An arginine flanked by leucines on one side and an aspartate on the other stands out on a loop of the target, a DUF4327 domain-containing protein from Cyanophyceae. The binder is an antibody Fv. All the binding effects and structures described here are computed by a structure prediction model, and none is measured in a laboratory.

Target sequence: MSTGTLSTSQPTRYTIEVIREEARQLVEKGIISRKQPIYTLCQYIPAREWVCVECELEQCDYLLRDRIGDLLSHESWEND

Starting Fv: VH: EVTLKESGPALVKPTQTLTLTCTFSGFSLTTPKAEVGWIRQPPGKALEWLANIRGSDDKYYNPSLKNRLTISKDTSKNQVVLTMTNMDPVDTATYYCARAGLSGLGVWGQGTMVTVSS VL: DIQMTQSPSSLSASVGDRVTITCLASEDIDLLLAWYQQKPGKAPKLLIYAASKLLSGVPSRFSGSGSGTDYTLTISSLQPEDFATYYCQQTYSALLTFGGGTKVEIK

In silico complex, binder last:
């Protein structure tokens, strides 16, 4: 309480770009595929952190049924 | 705050085409992944999904009804329109529009009752 | 498309009873299942998504469980306001489907 941890504002650990990078690495390692639902990522992210991932996905209008490929295709569009 | 409201005729004769409009606020279909859907419920019966549309203009239809359904959007008016051809008394139902989100169909309109009879 | 079989179609229970409603999918839906509550004359209200996750404001007496094809909604201690019809819905496919509903009547 006296340490004042509330005086610092920390960004979400899981921005949309972080989520995309995690998914890309899992796909590149062959652990998951682009055809699987985005919710598959829940298996590879600690449960306490998954709430933050859901919030970020919702803010970006993703549905849990959207495919991992849809998540990575948005990155491809922006990276031209 | 997200809201949706259905509008259209309360009474339709058999064989006519039904046109329903969903007017919403609190979000936009300029966002490609945003999604709005239509669901109906005959009196005393189960919910039946009809169609969804995304801001990207991707469209999804209930396979048993797809030859009768057309879904479209007018992004500038915040509207989604459902057209259903060749109406029959068995199509009498309350028709809902709803916003799809990460959590499922999280926000629903109040519904509009459509009766099909001569 | 994915067919959802919900049981029972109706049940009667007393206040305080534990109520369980079952939903079976025709194929694996990978936890992508929602539960809705609908009271007469009202639009459905989403209670649970991703099989087990409660929406904010939903009482903790509601819980969801299951995996693969088999899913359940449980009300641990039925209250008078829980009189309603409950629907499951798979959200795995873009072609959404609902279960047939379960009408819960309170004695």
């Amino acid at each position: 309480m006296s340490t004042g941890t509330l005086s610092t504002s920390q960004p979400t650990r899981y921005t949309i770009e972080v989520i995309r990078e995690e998914a890309r690495q899992l796909v590149e390692k062959g652990i998951i595929s682009r055809k699987q639902p985005i919710y598959t990522l829940c298996q590879y992210i600690p449960a306490r952190e998954w709430v933050c991932v859901e919030c970020e996905l919702e803010q970006c209008d993703y549905l849990l049924r959207d495919r991992i490929g849809d998540l990575l295709s948005h990155e491809s569009w922006e990276n031209d | 705050e997200v809201t949706l409201k259905e509008s259209g005729p309360a009474l339709v004769k058999p064989t006519q085409t039904l046109t329903l409009t969903c007017t919403f606020s609190g979000f936009s279909l300029t966002t490609p992944k945003a999604e709005v859907g239509w669901i109906r419920q005959p009196p005393g019966k189960a919910l039946e999904w009809l169609a969804n549309i995304r801001g990207s203009d991707d469209k999804y239809y209930n396979p048993s009804l797809k030859n009768r359904l057309t879904i479209s959007k007018d992004t500038s008016k915040n509207q989604v329109v459902l057209t259903m051809t060749n109406m029959d008394p068995v199509d009498t139902a309350t028709y809902y529009c709803a916003r799809a989100g990460l959590s499922g169909l999280g926000v629903w309109g109040q519904g509009t009752m459509v009766t099909v009879s001569s | 498309d994915i067919q959802m079989t919900q049981s029972p179609s109706s049940l009667s229970a007393s206040v305080g009873d534990r109520v369980t409603i079952t939903c079976l999918a025709s194929e694996d839906i990978d936890l992508l299942l929602a539960w809705y509550q609908q009271k007469p004359g009202k639009a459905p209200k989403l209670l649970i998504y991703a099989a087990s996750k409660l929406l904010s404001g939903v009482p903790s007496r509601f819980s969801g469980s299951g995996s693969g094809t088999d899913y359940t909604l449980t009300i641990s201690s039925l209250q008078p306001e829980d009189f309603a019809t409950y629907y499951c819905q798979q959200t795995y496919s873009a072609l959404l489907t609902f279960g047939g509903g379960t009408k819960v009547e309170i004695k």

Numbering runs sequentially along each chain, and binder residues are marked heavy or light. The arginine, target Arg65, starts in a salt bridge with heavy Glu35. Each mutant is compared with the reference, the best design so far.

## Mutant 1

Q: What does heavy Arg54 to His do in CDR-H2?

A: It ranks lower. The arginine lies against target Leu63 and pairs with target Asp66, despite the like charge of target Arg65 nearby. The mutant cannot be placed reliably, but a shorter, mostly neutral histidine probably gives up that salt bridge.

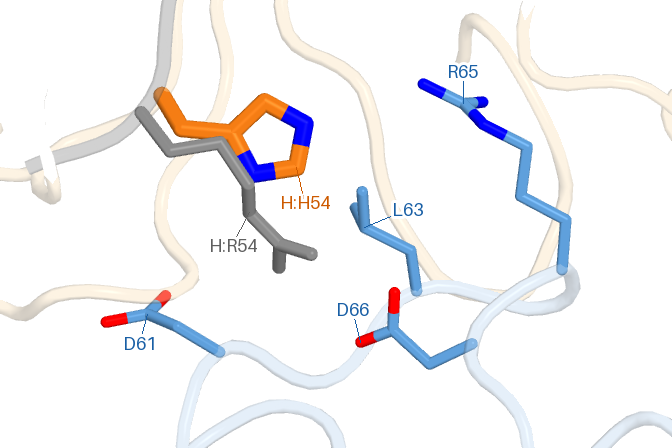
Heavy Arg54 (gray) to His (orange), with target Asp61, Leu63, Arg65 and Asp66 in blue. Only one of the repeated predictions is pictured each time, with dashes for its possible hydrogen bonds; the text counts only contacts that most of the models share.

## Mutant 2

Q: How do heavy Thr31 to His and heavy Glu35 to Trp fare in CDR-H1?

A: The pair is predicted to be deleterious. The threonine touches target Asp61, while the glutamate meets target Leu63 and Arg65. The new contacts are uncertain. Losing the salt bridge to Arg65 is a plausible cost, though either substitution could be responsible.

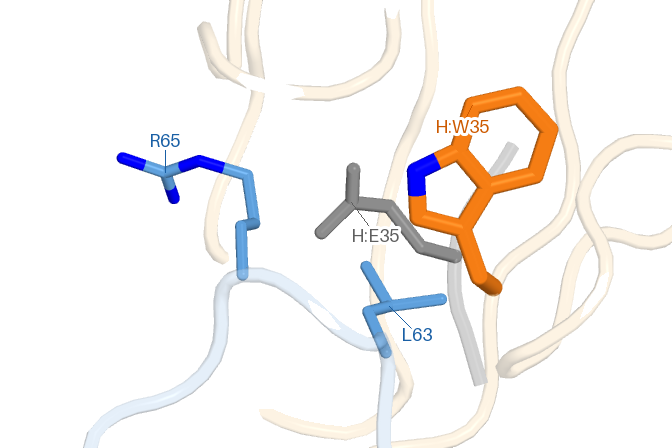
Heavy Glu35 to Trp, beside target Leu63 and Arg65.

## Mutant 3

Q: What follows from heavy Ala100 to Arg with light Leu32 to Ile?

A: Computed binding goes down. The CDR-H3 alanine only grazes target Leu63, whereas the CDR-L1 leucine rests on target Pro37, Leu64 and Arg65. Either a bulky charge or altered branching may spoil the fit, but no dependable structure emerges to show which.

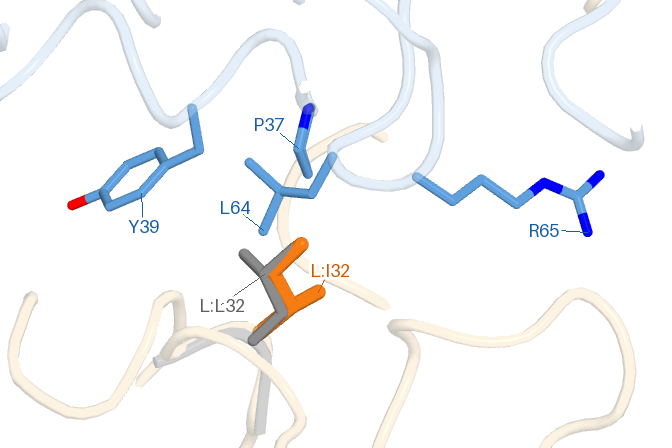
Light Leu32 to Ile, with target Pro37, Tyr39, Leu64 and Arg65.

## Mutant 4

Q: What about heavy Arg99 to Glu plus light Lys53 to Gln?

A: This is computed to be unfavorable. The CDR-H3 arginine forms a salt bridge with target Asp61, and the CDR-L2 lysine brushes target Tyr39 and Trp50. The mutant's placement is unresolved, though an acid facing Asp61 would be expected to repel it.

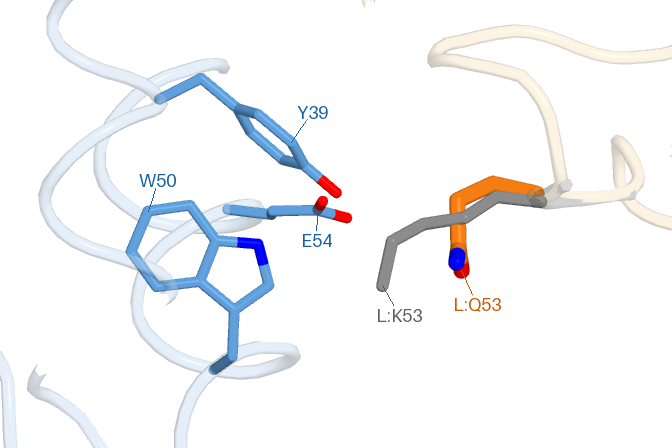
Light Lys53 to Gln, overlaid on the reference pose, near target Tyr39, Trp50 and Glu54.

## Mutant 5

Q: Where does light Leu31 to Val, in CDR-L1, rank?

A: It ranks higher and becomes the reference. Neither side chain holds a steady target contact, so local contacts do not explain the result. Elsewhere, hydrogen bonds appear between the backbones of heavy Gly101 and target Leu64, and from the heavy Leu102 backbone to target Glu58. The Fv may settle differently.

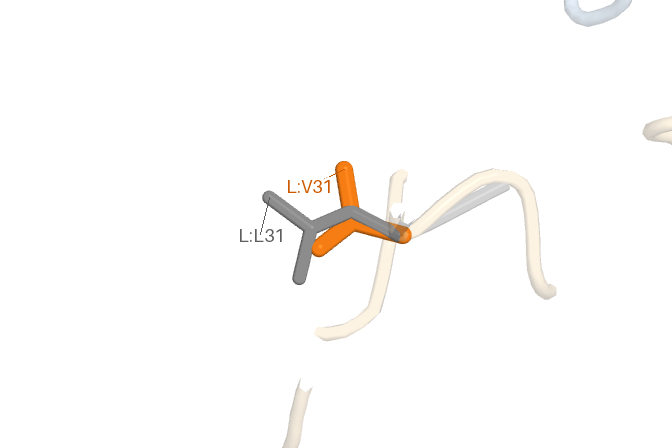
Light Leu31 to Val, with the old binder overlaid on the new pose and no target residue close enough to draw.

## Mutant 6

Q: What happens with heavy Lys33 to Thr and heavy Arg54 to Val?

A: Computed binding goes down sharply. The CDR-H1 lysine, though near the positive target Arg20, lies along target Asp61 and Tyr62 and hydrogen-bonds to target His74. The arginine pairs with target Asp66. The new geometry is uncertain, but two short, uncharged side chains probably cannot reach these partners.

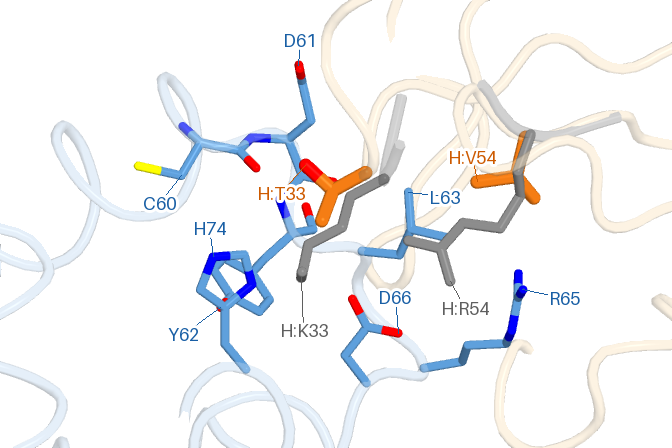
Heavy Lys33 to Thr and Arg54 to Val, overlaid on the reference pose, with target Asp61, Tyr62, Asp66 and His74.

## Mutant 7

Q: How does light Ala50 to Tyr fare in CDR-L2?

A: It is predicted to be damaging. The alanine's methyl group sits against target Tyr39. The mutant has no trustworthy pose, and one inference is that this spot lacks room for a second ring.

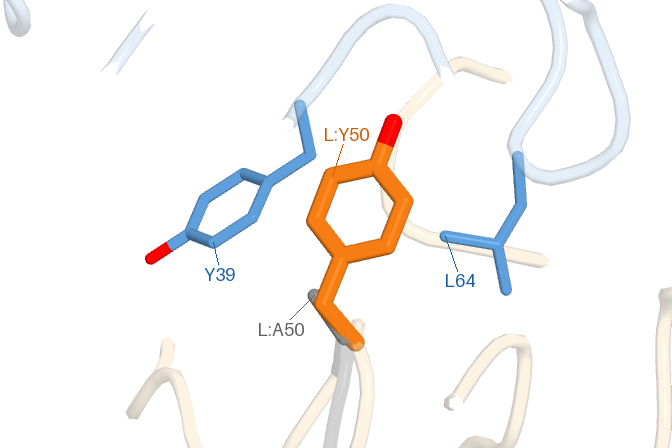
Light Ala50 to Tyr, beside target Tyr39 and Leu64.

## Mutant 8

Q: What do heavy Ala34 to Arg and light Lys53 to Phe do together?

A: The combination ranks lower. In the reference, the CDR-H1 alanine scarcely reaches target Asp61, and the lysine leans on target Tyr39. An arginine near an acid and a ring near a ring sound compatible, but the mutant's contacts are unresolved and the cause stays open.

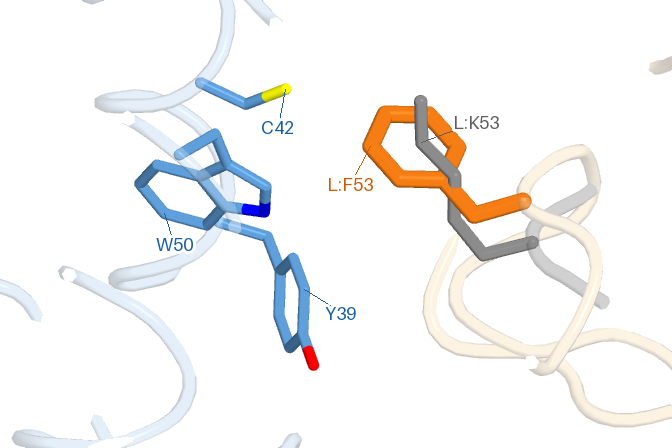
Light Lys53 to Phe, with target Tyr39, Cys42 and Trp50.

## Mutant 9

Q: What is the effect of heavy Thr31 to Ser?

A: It is predicted to be beneficial and is carried forward. Threonine makes only glancing contact with target Asp61 in the reference, whereas serine hydrogen-bonds to it. Dropping the methyl group may free the hydroxyl to turn toward the acid.

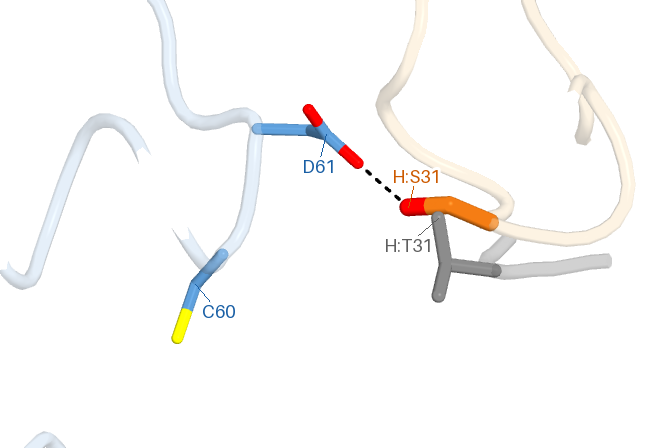
Heavy Thr31 to Ser, beside target Cys60 and Asp61.

## Mutant 10

Q: How does heavy Lys33 to Pro compare?

A: It ranks far lower. The lysine contacts target Asp61 and Tyr62 and hydrogen-bonds to target His74. Proline lacks both its reach and its amine, and might also distort CDR-H1, although the mutant is too uncertainly placed to confirm this.

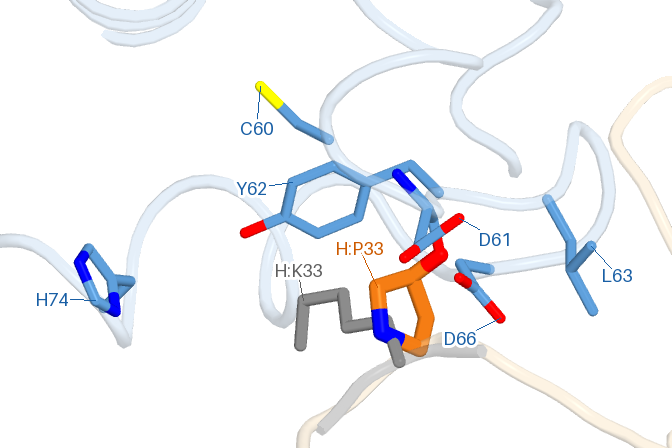
Heavy Lys33 to Pro, with target Asp61, Tyr62 and His74.

## Mutant 11

Q: What if heavy Lys33 to Pro comes with heavy Leu102 to Val?

A: The pair is computed to be strongly unfavorable. Besides removing the lysine, it shortens a CDR-H3 leucine that rests on target Glu54, Leu57 and Glu58, all in a helix. No reliable complex results. Since proline alone already ranks far lower, valine's share is unknown.

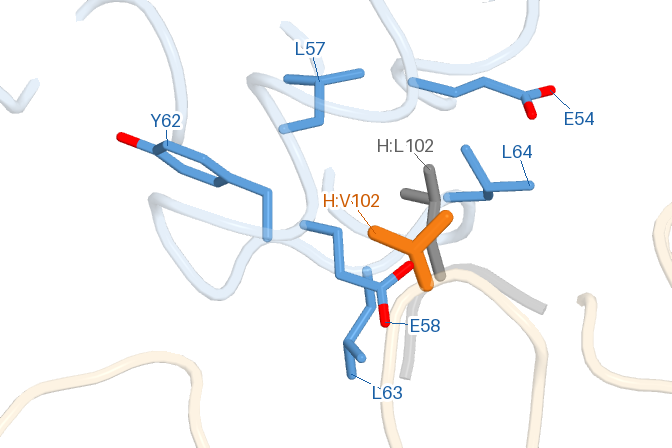
Heavy Leu102 to Val, among target Glu54, Leu57, Glu58 and Leu64.

## Mutant 12

Q: What does heavy Leu102 to Thr do by itself?

A: It is predicted to be highly damaging. Leucine offers a nonpolar surface to target Glu54, Leu57 and Glu58. Threonine's contacts cannot be assigned, but it is probably too short and too polar to cover that patch.

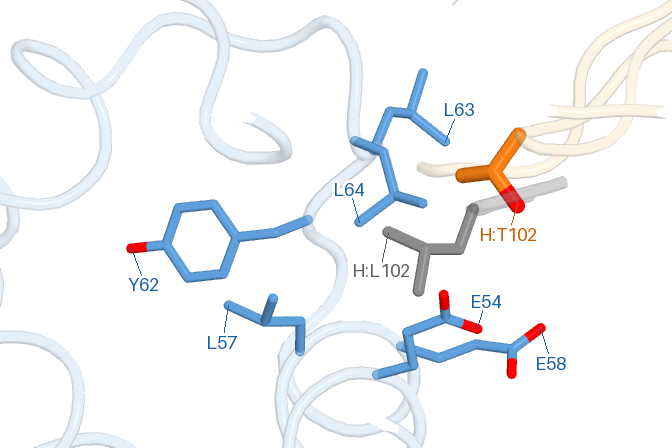
Heavy Leu102 to Thr, among target Glu54, Leu57, Glu58 and Leu64.

## Mutant 13

Q: How do heavy Gly101 to Leu and light Ala94 to Asp fare?

A: Computed binding goes up, and both join the reference. In CDR-L3, alanine's simple contact with target Arg65 gives way to a salt bridge from aspartate. The CDR-H3 leucine, like the glycine, only skims target Leu63, while heavy Arg54 gains a hydrogen bond to the target Asp61 backbone. The charge pair is a plausible contributor, but neither substitution is tested alone.

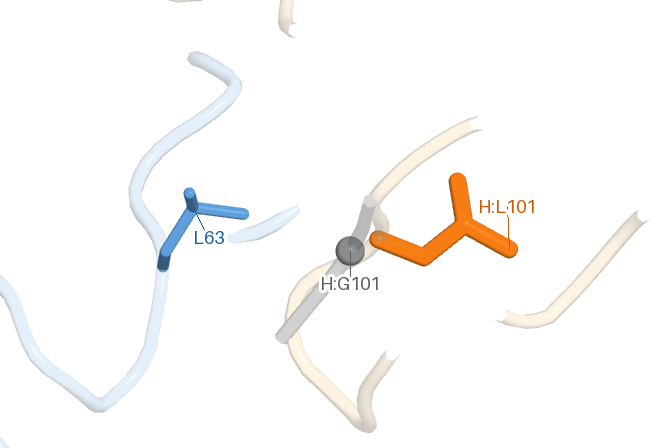
Heavy Gly101 to Leu, near target Leu63.

## Mutant 14

Q: What comes of heavy Leu102 to Phe with light Asp30 to Trp?

A: The pair is predicted to be advantageous and is kept. Phenylalanine retains the leucine's current contacts with target Glu54, Glu58, Leu63 and Leu64, adds target Tyr39 and Leu57, and forms a backbone-to-backbone hydrogen bond with Leu64. In CDR-L1, aspartate hardly meets target Pro37 and Thr40, whereas tryptophan lies against target Gln36 and Pro37. Both rings may improve packing, and their effects cannot be separated.

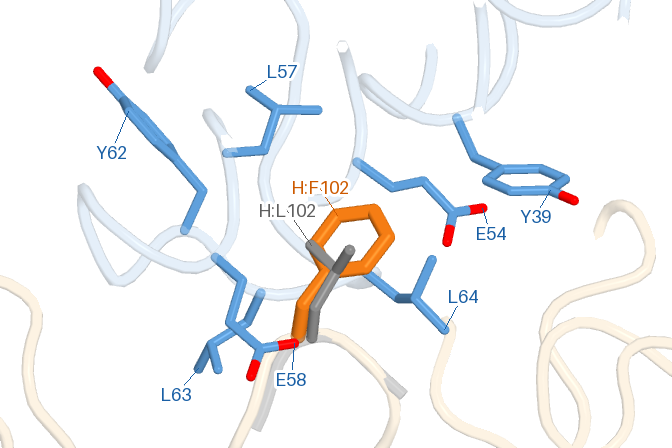
Heavy Leu102 to Phe, among target Tyr39, Glu54, Leu57, Glu58, Leu63 and Leu64.

## Mutant 15

Q: What does heavy Ala100 to Asn do?

A: It is predicted to be roughly neutral, and the reference keeps alanine. Both side chains touch target Leu63. Heavy Phe102 loses its contact with target Tyr39 and its backbone hydrogen bond with target Leu64, which suggests that neither is essential.

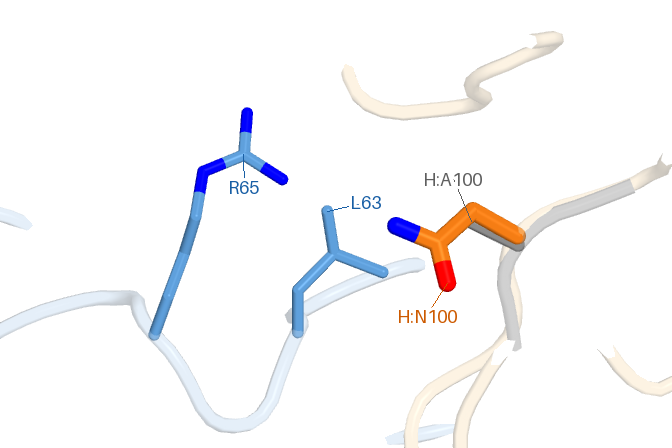
Heavy Ala100 to Asn, beside target Leu63 and Arg65.

## What the predictions favor

The best design overall is mutant 14, which ranks far higher than the start. It carries heavy Ser31, Leu101 and Phe102 together with light Trp30, Val31 and Asp94, and its interface is predicted with confidence.

Final Fv: VH: EVTLKESGPALVKPTQTLTLTCTFSGFSLTSPKAEVGWIRQPPGKALEWLANIRGSDDKYYNPSLKNRLTISKDTSKNQVVLTMTNMDPVDTATYYCARALFSGLGVWGQGTMVTVSS VL: DIQMTQSPSSLSASVGDRVTITCLASEDIWVLLAWYQQKPGKAPKLLIYAASKLLSGVPSRFSGSGSGTDYTLTISSLQPEDFATYYCQQTYSDLLTFGGGTKVEIK

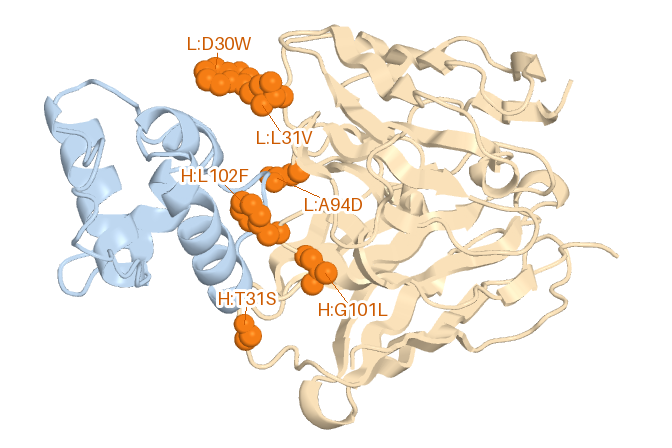
The final complex, with the target pale blue, the binder pale orange and side chains that differ from the start as orange spheres.

The predictions favor a large hydrophobic side chain at heavy 102, between the target helix bearing Leu57 and the loop bearing Leu63 and Leu64. The best design has phenylalanine there, along with light Trp30 on target Pro37. Compact light Val31 and Ala50 meet target Tyr39, light Leu32 covers target Pro37 and Leu64, and light Tyr49 hydrogen-bonds to target Glu54.

Along the charged loop, they favor complementary partners: heavy Glu35 and light Asp94 for target Arg65, heavy Arg54 for target Asp66, and heavy Arg99 plus the small hydroxyl side chain of heavy Ser31 for target Asp61. Heavy 33 is best left as a long lysine lying across target Asp61 and Tyr62.

They argue most strongly against proline at heavy 33, a small polar residue at heavy 102, and shortening heavy Lys33 and Arg54 together. They also disfavor a bulky ring at light 50, and every mutant that replaces a salt-bridging residue ranks lower.